Interviewer: The target is a DUF6922 domain-containing protein from Carboxydocella.

Target sequence: MLPVELHQFFWEYDVQTLDQTAHWFQIIERILEYGDLEANRWLYRTYTREQIAEVVRNSRNISRRTAILWQNLLGIPKEEVVCLNTSCQRNDISFLSN

Starting binder: NVNEALGLSSEMLLKNGKKLFKKVKKKHPGMSKKIEELFIKILEALKDGDAKEYKKKLEEAKKEVDKLSGDEKDDLELLVEVFELIYVMVFEN

Co-folded model of the target and the binder:
Amino acid sequence: MLPVELHQFFWEYDVQTLDQTAHWFQIIERILEYGDLEANRWLYRTYTREQIAEVVRNSRNISRRTAILWQNLLGIPKEEVVCLNTSCQRNDISFLSN
Amino acid sequence: NVNEALGLSSEMLLKNGKKLFKKVKKKHPGMSKKIEELFIKILEALKDGDAKEYKKKLEEAKKEVDKLSGDEKDDLELLVEVFELIYVMVFEN
């Protein structure tokens, strides 16, 4: 079960049904896009660098800004990142308000 | 090394942070010397493994960036966020 302090980032989901192992892709997407530093600390302690990088490369649900940030941080070639090479279905306009 | 595409070593994070700083500097040639020197000191602190100096200079850089506006502020805020994540990855883990 997700730590309670993370539930604020999953307002579209029934958080009681989220499984850290089964839903790793969706959980990582949300934290990359909406998480604060504490959420990102949890992310690194919970998931492998390979899982995080796979989400950065393949997610269509992160903003271009988030994709740029993580592409530079992880040193992923731009051509491998979907949101930097094709239009994402998810815009920078999101359901989240800070 | 099997981790080259996913490398998160302090050397890889230093390289990636330095590369992004150079991109931001090239895009914003009017960047103040104060801000430029702060990021140089952050990169030096990362190279030296000096968590205290890194955090100190990053906090100073955040304050200077908050005074800016427009595209320069947006790009420097992204750079600050990258260095905040590097801090967590290198010094708090």

Designer: Every structure and binding outcome here is a computer prediction, not a measurement.

Interviewer: The first round changes the binder's Glu77 to Lys and Leu85 to Met. What happens?

Designer: Predicted binding is reduced. In helix 5, Met85 meets the same target residues as leucine: Leu37, Asn40, Trp70 and Leu73. Position 77 only grazes the target's Arg65 either way. Charge repulsion or methionine's flexibility might be responsible, but the contacts don't settle it.

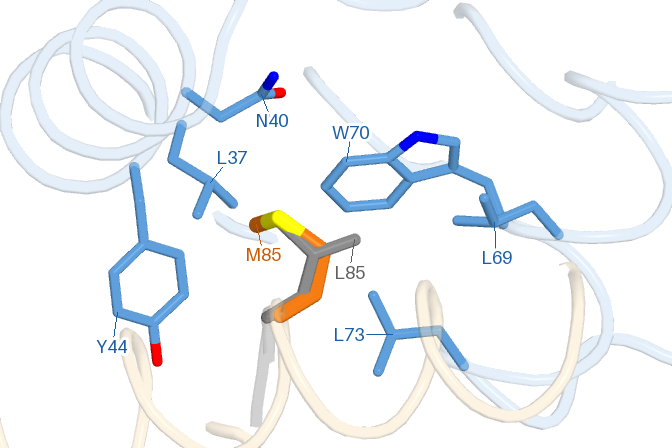
Leu85 to Met among target Leu37, Trp70 and Leu73, with the old side chain gray, the new orange and target residues blue. Here and below, any dashes link polar atoms that lie close in one sampled model; the discussion ignores those that don't recur across predictions.

Interviewer: What about Ala5 to Glu with Glu60 to Gln?

Designer: The modelled interaction gets stronger, and this becomes the reference. These positions, in helices 1 and 4, make no lasting target contact before or after, so the gain is unexplained.

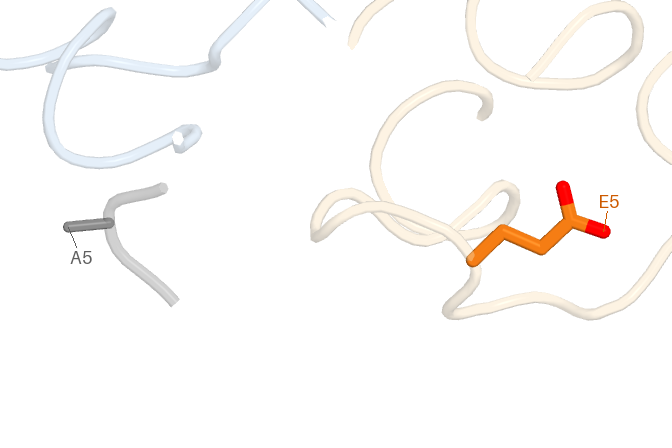
Ala5 to Glu, with the old binder overlaid on the new pose and no target residue close enough to draw.

Interviewer: And Glu4 to Ala?

Designer: Predicted binding is essentially unchanged, so Glu4 stays. Neither side chain at this helix 1 position steadily engages the target.

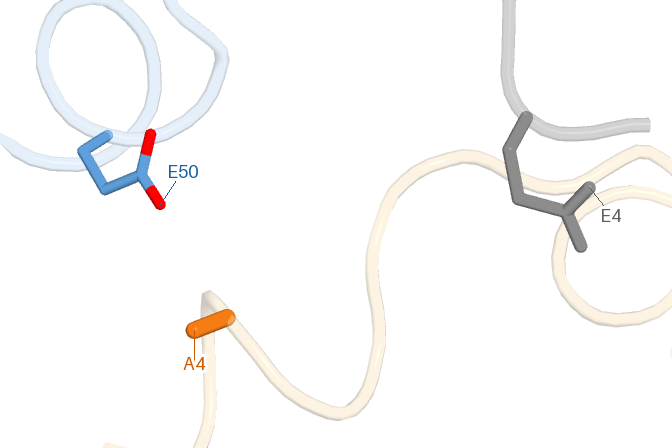
Glu4 to Ala near target Glu50, with the old binder overlaid on the new pose.

Interviewer: How does Leu8 to Ile fare?

Designer: It scores level with the reference and isn't kept. From the loop after helix 1, both of these equally sized side chains rest against the target's Arg49 and Leu74.

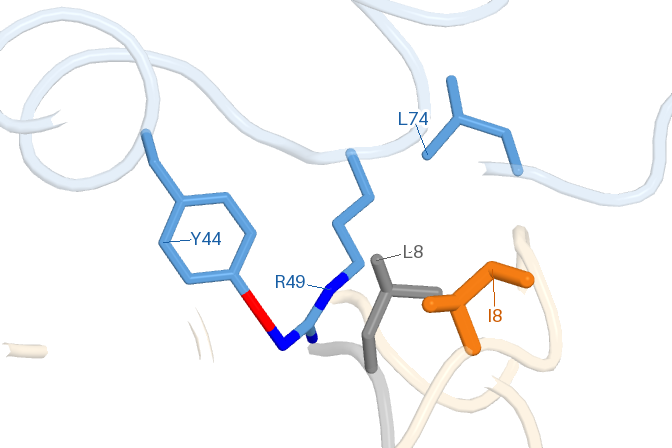
Leu8 to Ile beside target Tyr44, Arg49 and Leu74.

Interviewer: Next, Asn16 to Ile and Asp75 to Ala?

Designer: The pair scores far below the reference. Asn16, in helix 2, hydrogen-bonds to the backbone of the target's Leu73. Isoleucine still touches that residue, but its side chain cannot make the bond. The binder's Leu8 also loses the target's Arg49. Position 75 has no steady contact either way, so I suspect the missing bond, though neither change is isolated.

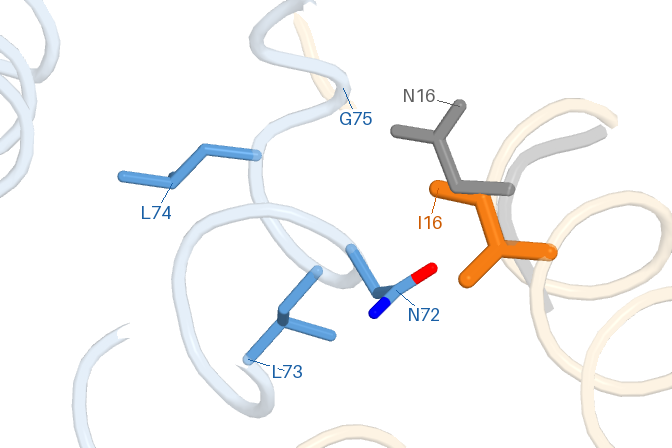
Asn16 to Ile near target Asn72, Leu73 and Leu74.

Interviewer: What comes of Lys27, Glu84 and Met89 each changing to Tyr?

Designer: Predicted binding is greatly reduced, and the binder can't be placed reliably. Previously, Glu84 lay against the target's Leu37 and Met89 against its Tyr44, Trp70 and Leu73, while Lys27 had no steady partner. The bulky polar rings may crowd the interface, but no single one can be blamed.

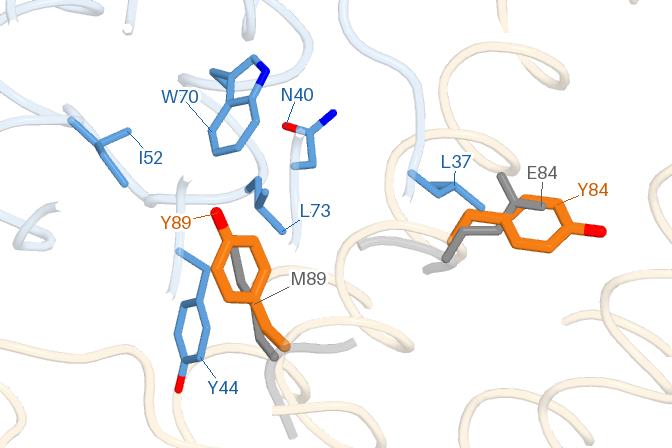
Met89 to Tyr and Glu84 to Tyr, with target Leu37, Tyr44, Trp70 and Leu73.

Interviewer: And Leu6 to Phe, Leu20 to Gln and Asp71 to Gln?

Designer: The modelled interaction gets much weaker. Phe6 retains leucine's contact with the target's Tyr44, and Gln20 stays against its Asn72, adding a hydrogen bond. Position 71 remains unengaged. The binder's Glu92 loses a backbone hydrogen bond with target Arg45, but these contacts hardly explain so large a drop.

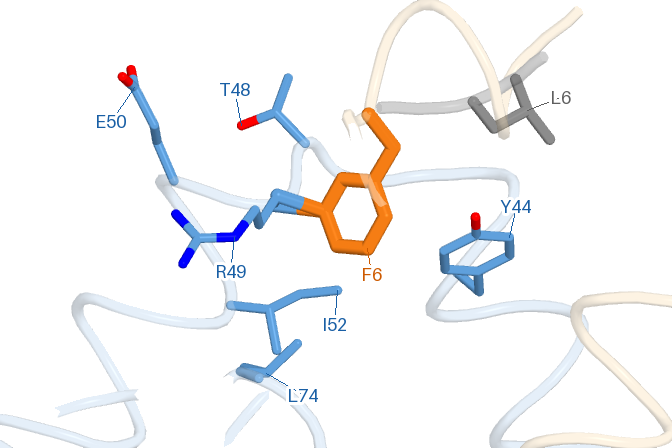
Leu6 to Phe near target Tyr44, Thr48 and Arg49.

Interviewer: What does Leu8 to Trp do?

Designer: Predicted binding is improved, making this the reference. Tryptophan keeps leucine's partners on the target, Arg49 and Leu74, and also reaches Tyr44 and Ile52. The binder's Met12 now touches Arg49, and Leu6 forms a backbone-to-backbone hydrogen bond with it. The broad ring probably covers this largely nonpolar patch more fully.

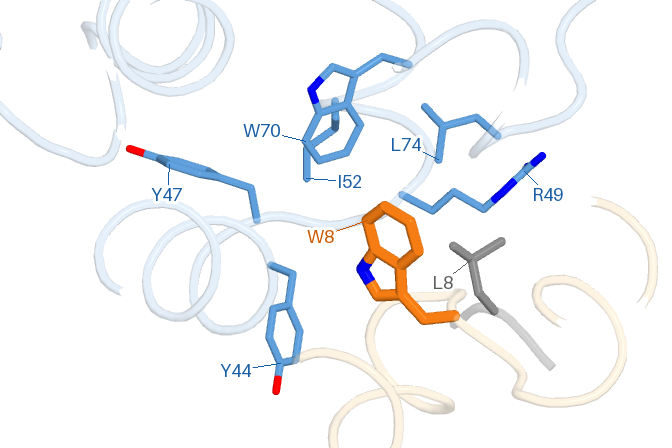
Leu8 to Trp among target Tyr44, Arg49, Ile52 and Leu74.

Interviewer: How about Gly7 to Gln, Glu84 to Asp and Glu92 to Lys?

Designer: Together they score about the same as the reference, which stands. Gln7, like glycine, only brushes the target, and Asp84 still meets its Leu37. In the binder's tail, Lys92 gains a salt bridge to target Glu38, and its backbone hydrogen bond shifts from Arg45 to Arg41. The binder's Leu6 and Val88 lose backbone hydrogen bonds, perhaps offsetting that bridge.

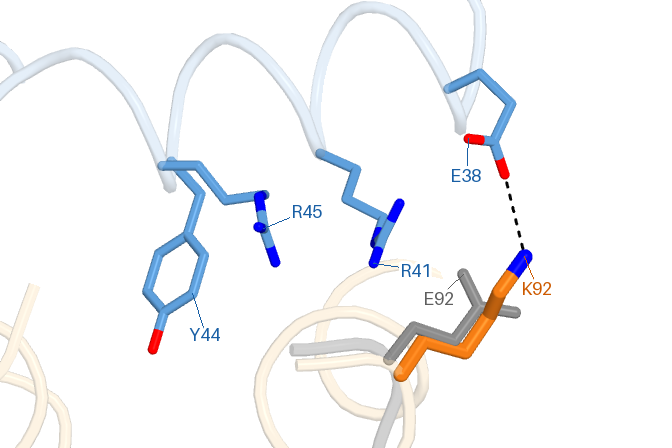
Glu92 to Lys near target Glu38, Arg41 and Arg45.

Interviewer: Then Leu78 to Asp with Glu92 to Thr?

Designer: Predicted binding falls sharply. Leu78, in helix 5, lies against the target's Ile68, Leu69 and Phe95. Aspartate keeps only Leu69 of these, though it forms a salt bridge with Arg65. The binder's Val82 loses Leu69, and Thr92 shifts the backbone bond from target Arg45 to Arg41. Putting a charge on a hydrophobic surface is the likelier cost, without being isolated.

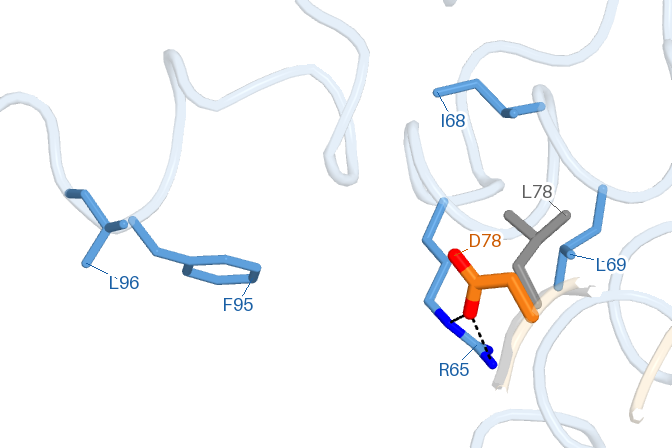
Leu78 to Asp beside target Arg65, Ile68, Leu69 and Phe95.

Interviewer: What if Leu6 to Phe comes with Val88 to Thr?

Designer: The modelled interaction holds steady, and neither is kept. Phe6 adds the target's Tyr47 to leucine's contacts, while Thr88, shaped like valine, preserves those with Arg41 and Tyr44. The binder's Trp8 loses target Ile52. Phe6 is tolerated here, hinting that the earlier drop involved its companion changes, though the reference differs.

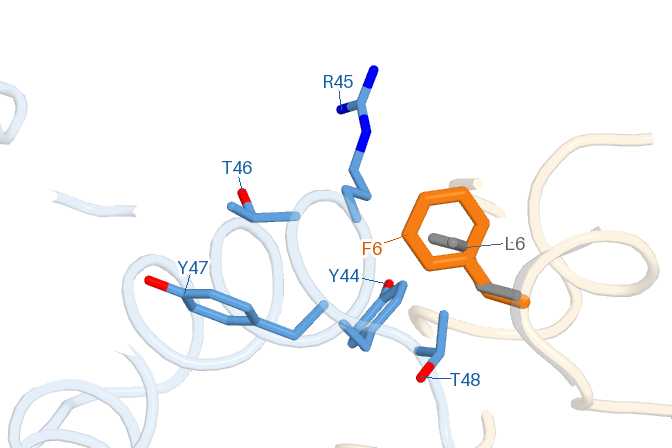
Leu6 to Phe beside target Arg45, Tyr47 and Thr48.

Interviewer: And Glu4 to Ala on this reference?

Designer: Again predicted binding is about the same, and Glu4 stays. The position remains unengaged, although the binder's Gly7 gains a backbone hydrogen bond with target Arg49.

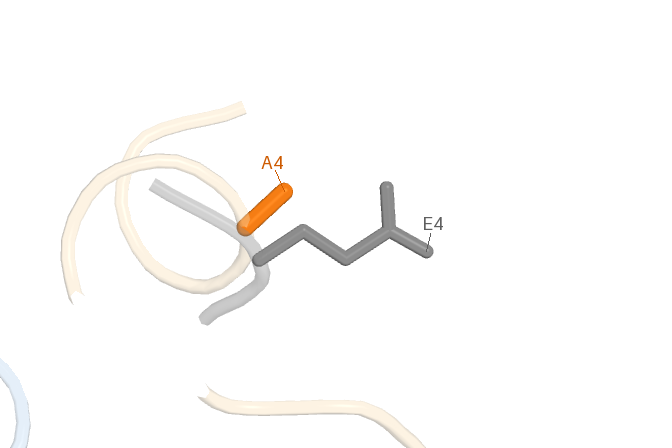
Glu4 to Ala, with no target residue close enough to draw.

Interviewer: What follows from Val82 to Met, Met89 to Phe and Glu92 to Gln?

Designer: This scores above the reference and replaces it. Valine touched only the target's Leu69, whereas the longer Met82 also reaches Asn72 and Leu73. Phe89 gives up Leu73 but keeps the aromatic Tyr44 and Trp70. Gln92 moves the backbone bond from target Arg45 to Arg41. The binder's Leu13, Leu78 and Leu85 gain contacts, while Leu6 and Val88 lose backbone bonds. Fuller hydrophobic packing may explain the gain, but the credit belongs to the set.

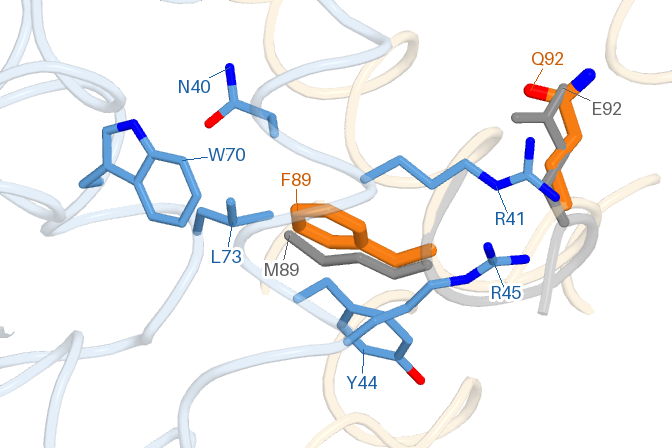
Met89 to Phe and Glu92 to Gln, with target Arg41, Tyr44, Arg45 and Trp70.

Interviewer: And Glu84 to Asp alone?

Designer: Predicted binding hardly moves, so Glu84 remains. The shorter acid still reaches the target's Leu37, and new contacts elsewhere, including a hydrogen bond from binder Asn3 to target Tyr44, bring no evident benefit.

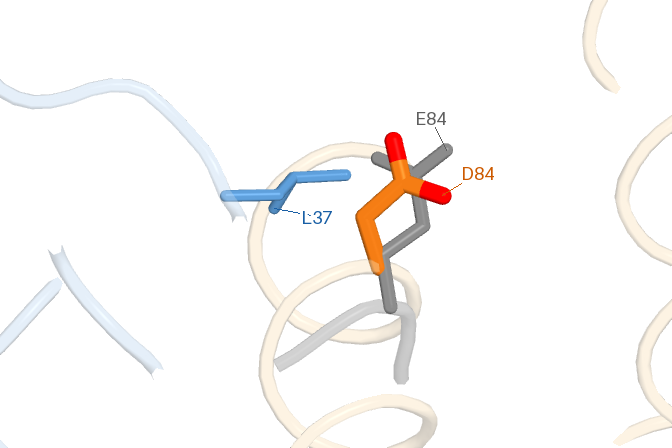
Glu84 to Asp beside target Leu37.

Interviewer: What about Trp8 to Met with Gln92 to Glu?

Designer: The pair scores on a par with the reference and isn't adopted. Met8 keeps the target's Tyr44, Arg49 and Leu74 but loses Trp70, which tryptophan touches in this reference. Glu92 retains the backbone bond with target Arg41 and adds a salt bridge to it. Either the effects cancel or methionine's reach suffices.

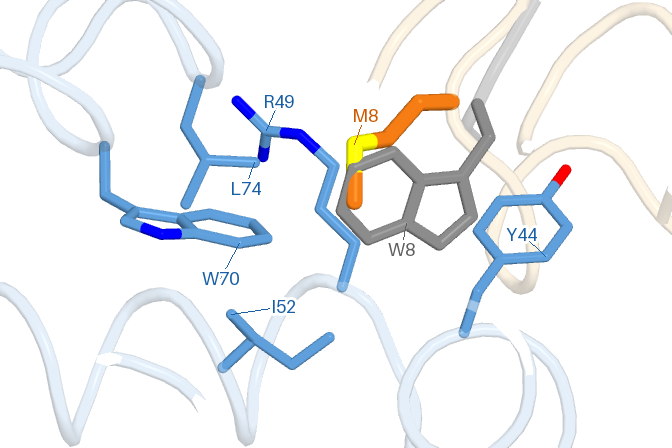
Trp8 to Met among target Tyr44, Arg49, Trp70 and Leu74.

Interviewer: And Leu85 to Phe?

Designer: The modelled interaction gets weaker, so leucine stays. Phenylalanine keeps the target's Leu37, Asn40 and Leu69 but loses Trp70 and Leu73. Since methionine also appeared in a weaker design, this pocket probably suits leucine's compact, branched shape.

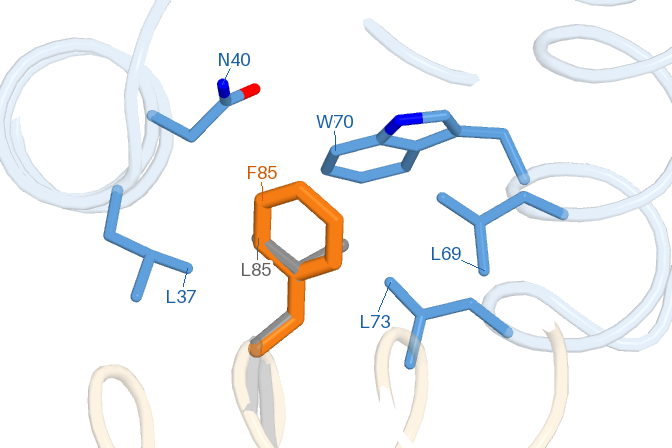
Leu85 to Phe among target Leu37, Asn40, Leu69, Trp70 and Leu73.

Interviewer: Which design comes out best overall?

Designer: The one carrying Ala5 to Glu, Leu8 to Trp, Glu60 to Gln, Val82 to Met, Met89 to Phe and Glu92 to Gln. Its predicted binding is far above the start, with a confidently modelled interface.

Final binder: NVNEELGWSSEMLLKNGKKLFKKVKKKHPGMSKKIEELFIKILEALKDGDAKEYKKKLEQAKKEVDKLSGDEKDDLELLVEMFELIYVFVFQN

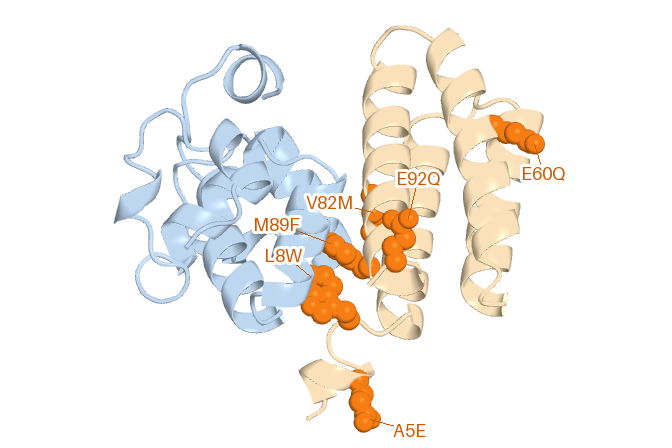
The final complex, with the target pale blue, the binder pale orange and side chains differing from the start as orange spheres.

Interviewer: What does this target want from a binder?

Designer: The predictions favor a hydrophobic face on binder helix 5, with Leu78, Met82, Leu85, Ile86, Val88 and Phe89 covering the target's Leu37, Tyr44, Leu69, Trp70 and Leu73. At binder position 8 they favor a nonpolar side chain that reaches target Tyr44 as well as Arg49 and Leu74, most clearly tryptophan.

Around that core, the best design keeps hydrogen bonds from Asn16 to the target's Leu73 backbone and from Lys23 to its Asn72, plus a salt bridge from Glu81 to its Arg65. Binder positions 4, 84 and 92 allow some variation.

The predictions disfavor phenylalanine at binder position 85. With less certainty, because the changes came in groups, they also argue against a charge at 78, losing the hydrogen bond at 16, glutamines at 20 and 71 together, and combined tyrosines at 27, 84 and 89. An added polar bond is no guarantee of stronger predicted binding, especially when it costs hydrophobic contact.